# Editing a minibinder against an IGFBP N-terminal domain-containing protein

Our target is an IGFBP N-terminal domain-containing protein from Cyprinidae.

Target sequence: MLSIPEPIAPEPYNRTQYCQWPCKCPKTPPTCPPGVSLIMDGCDCCRACAKQVGEVCNEKENCDHHCGLYCDYSADKPRYEKGVCA

Starting minibinder: PERLMLFLFRDENGNLVKITAYRESDGTITFSIELEGLPEVRKTSEEILNPNFHLPGYEPDLIRDIRQMVRQFLEQLQ

Structure prediction before any mutation:
């Protein structure tokens, strides 16, 4: 289908897409190590083990907020595509 | 309504943007647009693709990216 006249020209700033639909999840959730929370991913799609201190995070692969961790994007401005749990 | 797609990213200021596509019971496609710190808005595909589309508090570059994402999503549906 042709849409409204749209620029095919690439936008100068594209955003990373973490989520894809439909969800394709394992039938059983993963087994997480002791002290690691089982959380719904940031896409509200599949259950996953939360990221721990020092691990790479993003908006889909979230840090373990039950341990007070947050995703620190300070090294990835202004894109905010990858962070580190702290 | 049936959820069709979730778009999730951060803007240049680090604010979370969440856009959820729905198919309404009458078959129309609507989008829930959420920017951290601002109220949720619901818009139809026609509204978003209008050349004059804008939202209070949204930067023009973000609006352009949202419109591009919606356009690409709708193209994939057909």
């Amino acid at each position: 289908m042709l849409s409204i006249p749209e620029p095919i020209a690439p936008e100068p700033y594209n955003r990373t897409q973490y989520c894809q639909w439909p969800c394709k999840c394992p039938k059983t959730p993963p087994t997480c190590p002791p002290g690691v929370s089982l959380i719904m991913d940031g896409c509200d799609c599949c259950r996953a083990c939360a990221k721990q201190v020092g691990e790479v995070c993003n908006e889909k692969e979230n840090c373990d907020h039950h341990c007070g961790l947050y995703c620190d994007y300070s090294a990835d401005k202004p894109r905010y595509e990858k962070g580190v749990c702290a | 309504p049936e959820r069709l797609m979730l778009f999730l990213f951060r803007d240049e200021n680090g604010n979370l943007v969440k856009i959820t596509a729905y198919r309404e019971s009458d078959g129309t496609i609507t989008f829930s647009i959420e920017l951290e710190g601002l109220p949720e808005v619901r818009k139809t595909s026609e509204e978003i693709l209008n050349p004059n589309f804008h939202l209070p508090g949204y930067e023009p570059d973000l609006i352009r990216d949202i419109r591009q994402m919606v356009r690409q999503f709708l193209e994939q549906l057909q």

Every structure and outcome here is a computed prediction, and none has been tested at the bench.

## F9K, R10K, E12I and E75P

For F9K, R10K, E12I and E75P, the predicted outcome is a loss of affinity against the starting design, our first incumbent. In the binder's first strand, F9 rests against target R15, and R10 forms a salt bridge with target E59. This candidate cannot be placed reliably. Lysine beside R15 may be repelled, and proline may disrupt the binder's second helix.

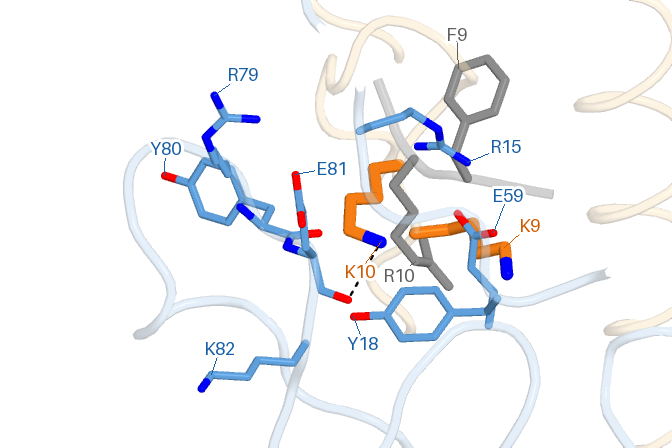
Binder edits R10K and F9K near target R15, E59 and Y80, with old side chains gray, new ones orange and target residues blue. Only one of the repeated predictions is pictured each time, with dashes for its possible hydrogen bonds; a bond that most other predictions lack is treated as absent in the text.

## L8F

As far as predicted binding goes, L8F is beneficial. Leucine touches target C19, G42 and E59; phenylalanine lies against Q17, C19 and E59, and its backbone hydrogen-bonds to that of Q17.

The binder shifts, losing its R3 salt bridge to target D44, while its L4 and L6 gain backbone hydrogen bonds to target W21 and C19. The larger ring probably seats the strand so that it pairs with the target's own. This becomes the incumbent.

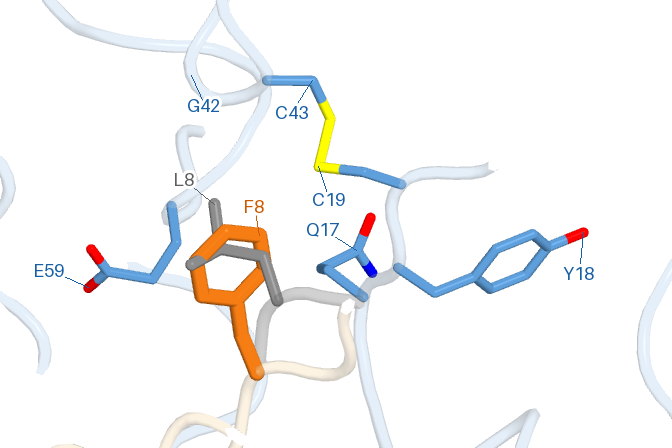
L8F beside target Q17, Y18, C19 and E59.

## F9D, R10L, M69Y and Q72E

Relative to the incumbent, F9D, R10L, M69Y and Q72E make the predicted interaction much weaker, with no dependable pose. Leucine cannot keep binder R10's salt bridge to target E59, and Q72E puts an acid where the helix meets target E11. Either could contribute.

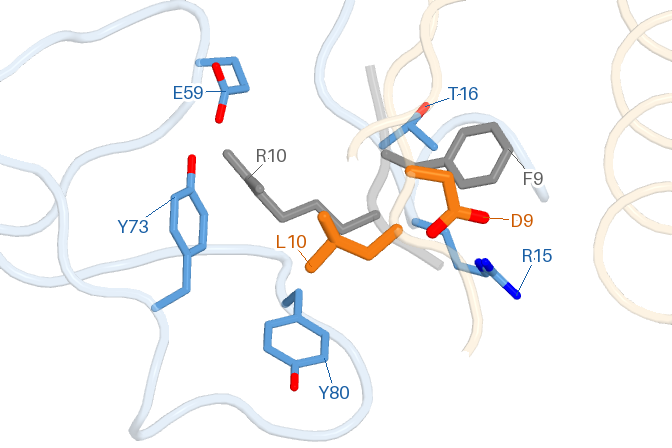
R10L and F9D overlaid on the earlier pose, near target R15, T16 and E59.

## F8L, F31Y, Q72N and E75L

F8L, F31Y, Q72N and E75L, placed in the incumbent, shift predicted binding unfavorably. Leucine keeps only the contact with target E59, and the backbone bonds to target Q17 and W21 disappear. Binder N72 also loses target E11. Much of what L8F brought is undone, so we keep the phenylalanine.

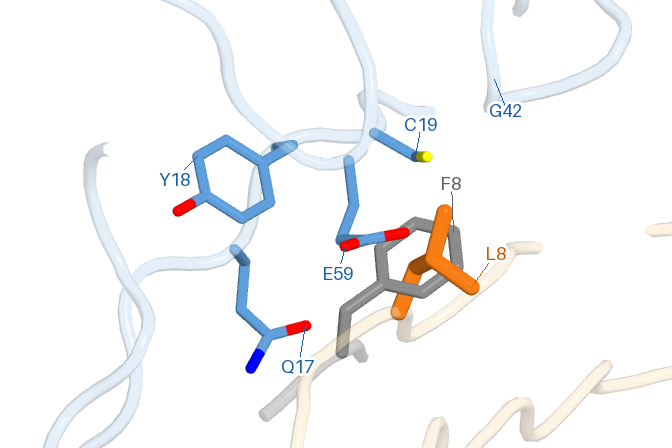
F8L near target Q17, C19 and E59.

## F7M, R10Y and R42E

Built from the incumbent, the candidate with F7M, R10Y and R42E is predicted to be a far weaker binder. Binder F7 had nestled against target Y13 and Y18, and R10 had paired with target E59. The ring and the charge go together, and without a trustworthy pose we cannot apportion the loss.

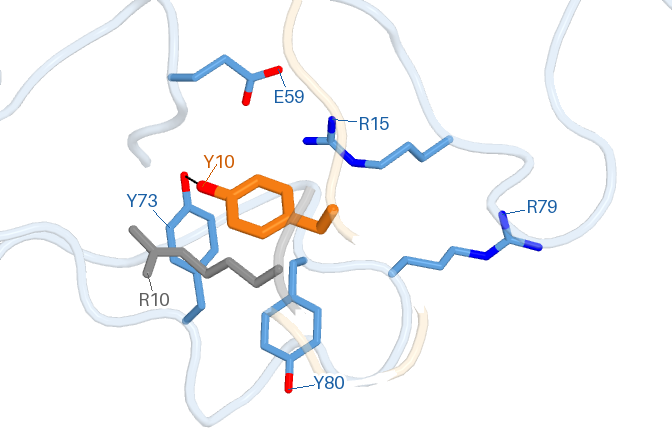
R10Y near target E59, Y73 and Y80.

## R3F, L4I, E12R and Q72N

Predicted binding after R3F, L4I, E12R and Q72N is much weaker. In the incumbent, binder R3 leans on target W21, and L4 bonds to its backbone. Isoleucine could make that same bond, and no clear complex emerges to show what goes wrong.

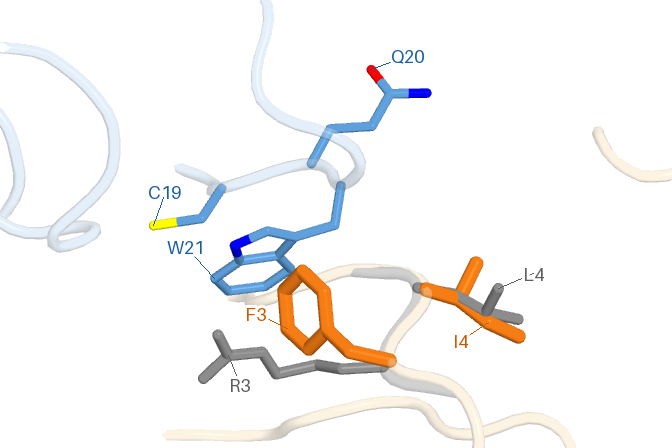
L4I and R3F overlaid on the earlier pose, beside target C19, Q20 and W21.

## M5F, L6R, R10Y and Q72I

For M5F, L6R, R10Y and Q72I, the prediction is a gain of affinity. The binder shifts, with F5 keeping methionine's contacts to target Y18 and Q20. Binder R6 preserves leucine's backbone bond to target C19 and contact with W21, adding a salt bridge to D44 and a hydrogen bond to the G42 backbone. Arginine seems well suited here: its stem packs while its charged tip reaches polar partners.

Binder Y10 trades a salt bridge for hydrogen bonds to target E59 and Y73, and lies against R15 and Y80. Binder I72 makes little contact. All four carry forward, including R10Y, which we just saw fare badly in different company.

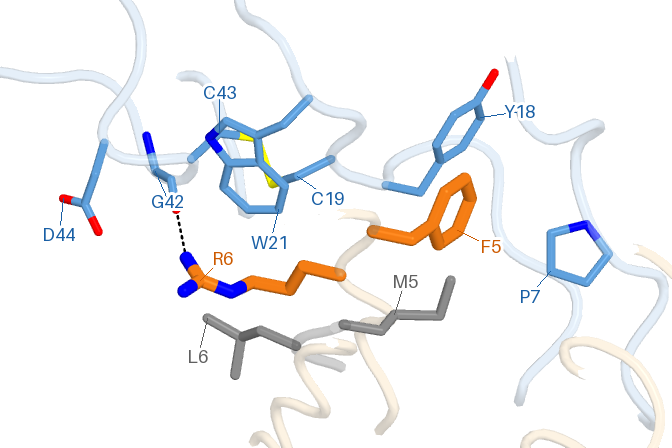
L6R and M5F near target Y18, C19, W21, G42 and D44.

## F9M, T44S and E75F

For predicted binding, F9M, T44S and E75F are beneficial. Binder position 9 loses its contact with target Y13, and none of the new side chains touches the target consistently. The pose shifts, but the contacts do not explain the gain. This is our new incumbent.

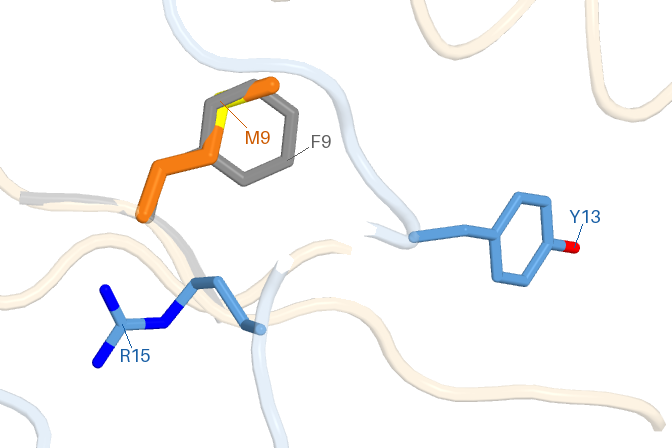
F9M near target Y13 and R15.

## R6Y, F8V and L16E

Against the incumbent, R6Y, F8V and L16E make the modelled interaction far weaker, leaving the pose uncertain. Tyrosine cannot form a salt bridge with target D44, valine offers much less surface to target Q17 through C19, and binder E16 brings an acid near target E59.

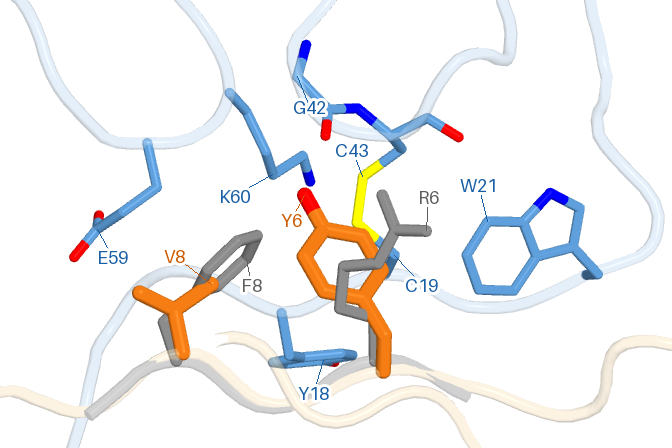
R6Y and F8V overlaid on the earlier pose, near target Y18, C19, W21 and E59.

## F5M, F8L and I72Q

Putting F5M, F8L and I72Q into the incumbent shifts predicted binding sharply for the worse. All three restore starting residues, and the model finds no convincing placement. A plausible cause is losing the binder rings that flank target Y18.

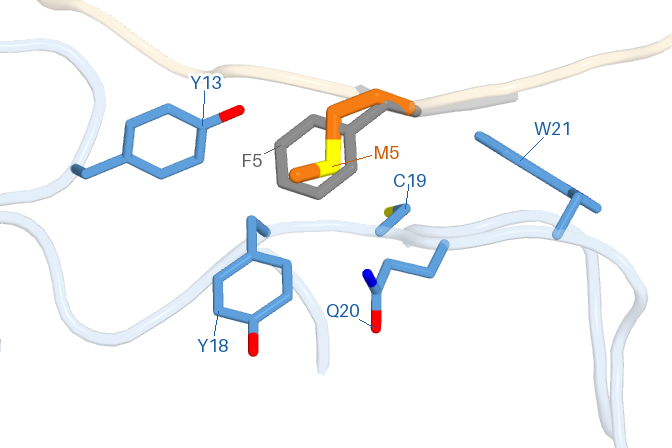
F5M overlaid on the earlier pose, beside target Y18 and Q20.

## F5V, F7Q, Y10T and G14A

The candidate carrying F5V, F7Q, Y10T and G14A is expected to be a much weaker binder, and has no reliable pose. The binder's first strand loses rings that met target Y18, Y13 and Y80, and threonine is probably too short to reach both E59 and Y73.

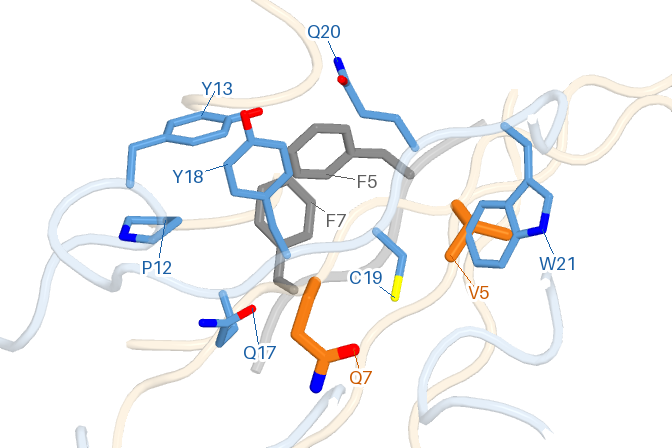
F5V and F7Q overlaid on the earlier pose, near target Y13, Y18 and Q20.

## S25K, R67K and F73A

Binding after S25K, R67K and F73A is predicted to be stronger. None of these binder positions holds a steady target contact, before or after. Elsewhere, binder F75 settles against target A9 and P10, while F5 loses target Y18. Removing the bulky F73 may let the second helix adjust, though nothing isolates that edit. All three join the incumbent.

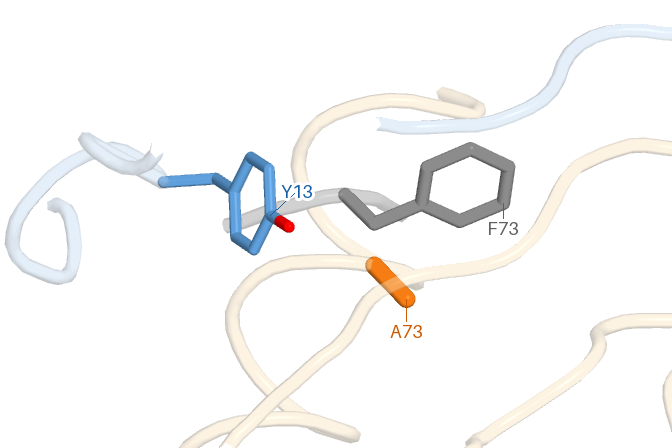
F73A, with target Y13.

## R3K, L4I, F5P and Y10R

For R3K, L4I, F5P and Y10R, the predicted outcome is a large loss of affinity, with no settled pose. Proline lacks a backbone NH and may distort the binder strand between its bonds to target W21 and C19. The tyrosine that bonded to target E59 and Y73 is also gone.

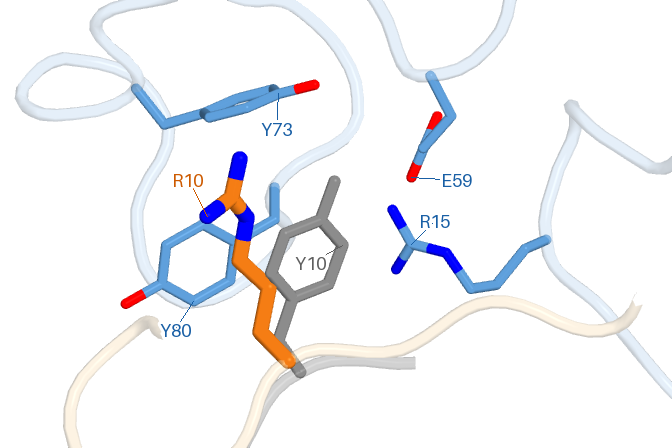
Y10R overlaid on the earlier pose, among target R15, E59, Y73 and Y80.

## L4Y, F7D and F8H

As far as modelled binding goes, L4Y, F7D and F8H are strongly detrimental, and the binder cannot be placed with confidence. Aspartate replaces the ring against target Y13 with a charge. Histidine is smaller and more polar than F8, and may cover target Y18 and C19 less well.

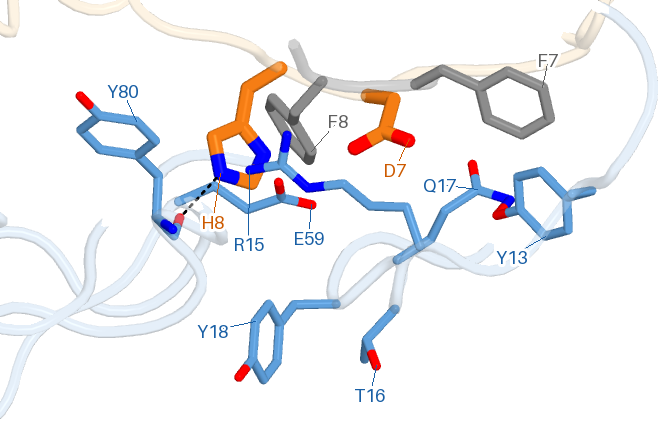
F8H and F7D near target Y13, Q17, Y18 and E59.

## R3Q, F8L and Y10R

Relative to the incumbent, R3Q, F8L and Y10R weaken the predicted interaction greatly. The binder adopts a different pose: its position 3 leaves target W21, and L8 pairs with the backbone of target C71 and Y73. New strand pairing alone evidently does not make up for the old site.

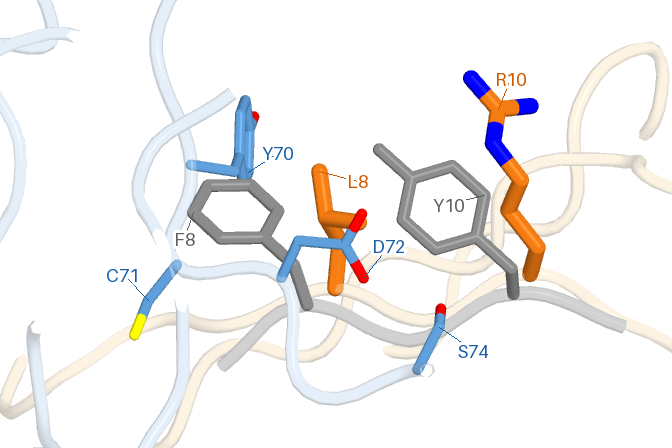
F8L and Y10R, with the old binder overlaid on the new pose, near target Y70, C71, D72 and S74.

## F7D, F8L and R71K

Placed in the incumbent, F7D, F8L and R71K shift expected binding very unfavorably, and yield no credible pose. Binder R71 only grazed target P10, so the likelier cause is losing the rings against target Y13 and Y18.

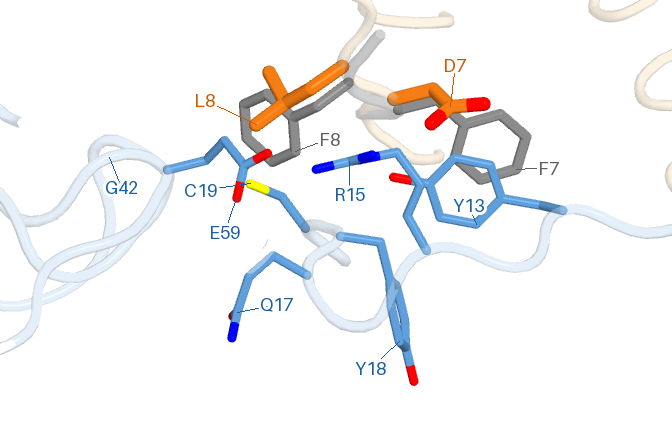
F8L and F7D overlaid on the earlier pose, near target Y13, Y18 and C19.

## R3I, R6K and F8A

The candidate with R3I, R6K and F8A is modelled as a far weaker binder. Binder positions 6 and 8 leave target C19 for Y70 and C71, in a different pose. Lysine keeps the charge but not the salt bridge to target D44, perhaps because alanine no longer anchors the strand.

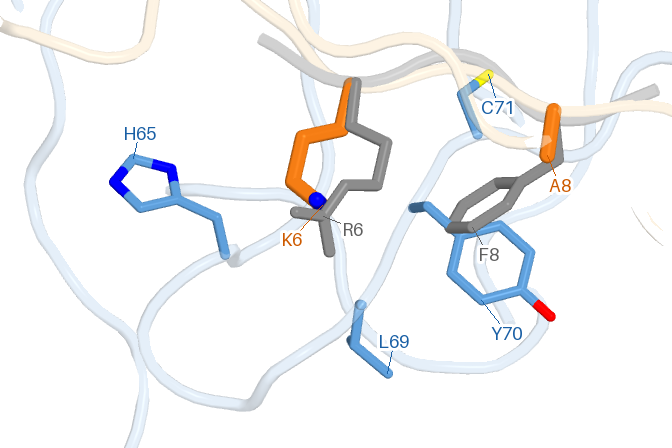
F8A and R6K, with the old binder overlaid on the new pose, near target H65, Y70 and C71.

## Y10R

Predicted binding after Y10R is much weaker. Arginine regains the salt bridge with target E59 and still hydrogen-bonds to Y73, but it brings a positive charge close to target R15, where tyrosine had rested. The binder shifts, and its F7 and F8 lose target Y13.

This single edit shows that the incumbent prefers tyrosine. Earlier designs accommodated arginine, but here repulsion may outweigh the salt bridge.

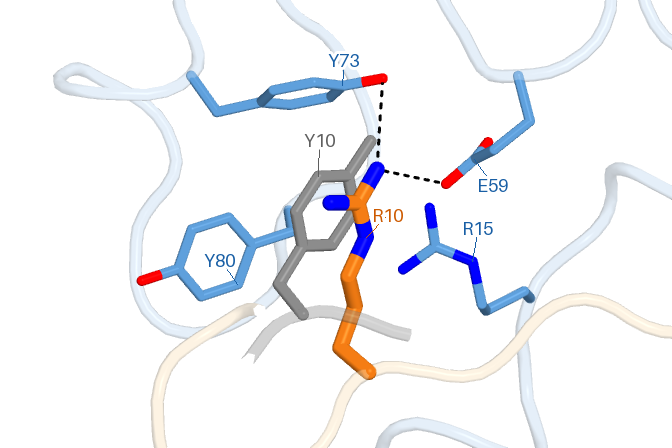
Y10R among target R15, E59, Y73 and Y80.

## F7Y, F8H, L16Y and I72V

For F7Y, F8H, L16Y and I72V, we again have a large predicted loss of affinity. Binder Y7 moves from target Y13 to R15 and Q17, and H8 leaves Y18 and C19. Where binder I72 spanned target P10 through Y13, valine reaches only Y13. The backbone bonds to target C19 and W21 break, suggesting that the strand has slipped.

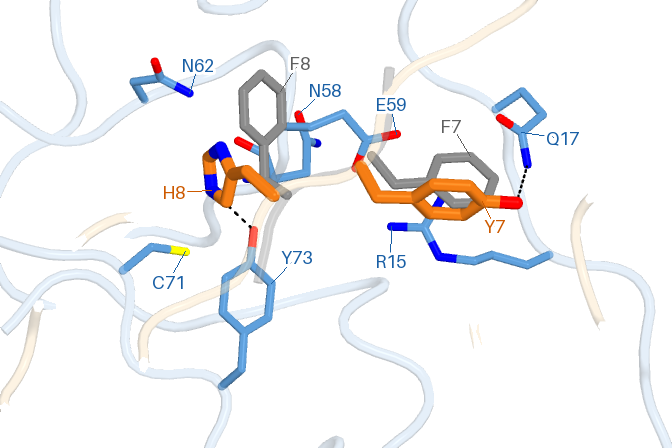
F8H and F7Y, with the old binder overlaid on the new pose, near target R15, Q17, E59 and Y73.

## What this target wants

The best design is the incumbent established by S25K, R67K and F73A. It also carries M5F, L6R, L8F, F9M, R10Y, T44S, Q72I and E75F, and is predicted to bind far better than the start.

Final sequence: PERLFRFFMYDENGNLVKITAYREKDGTITFSIELEGLPEVRKSSEEILNPNFHLPGYEPDLIRDIKQMVRIALFQLQ

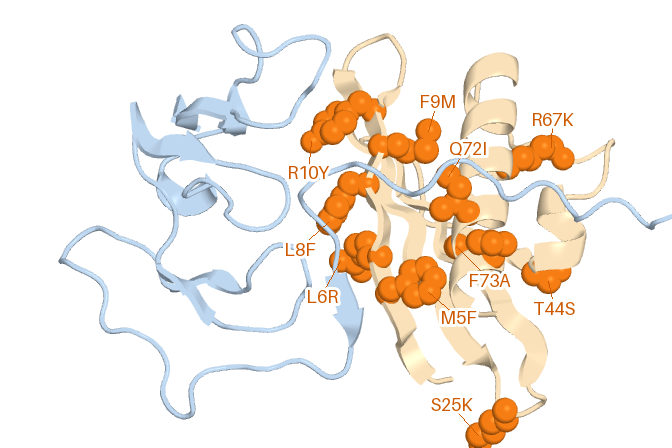
The final complex, with the target pale blue, the binder pale orange and side chains that differ from the start as orange spheres.

The predictions favor a binder strand paired, through its positions 4 and 6, with the backbone of target W21 and C19. The clearest side-chain preferences, each isolated by a single edit, are phenylalanine at binder position 8, against target Q17, Y18, C19 and E59, and tyrosine at position 10, hydrogen-bonded to target E59 and Y73.

With support only from combined edits, they also favor arginine at binder position 6 for target D44, and phenylalanines at 5 and 7 for target Q20 and Y13. Binder R3 and T20 lie against target W21, while hydrophobic M69, I72 and F75 on the second helix cover the target loop from A9 to Y13.

They argue against smaller or more polar residues at binder positions 7 and 8, arginine at position 10 beside target R15 and, more tentatively, proline in the pairing strand.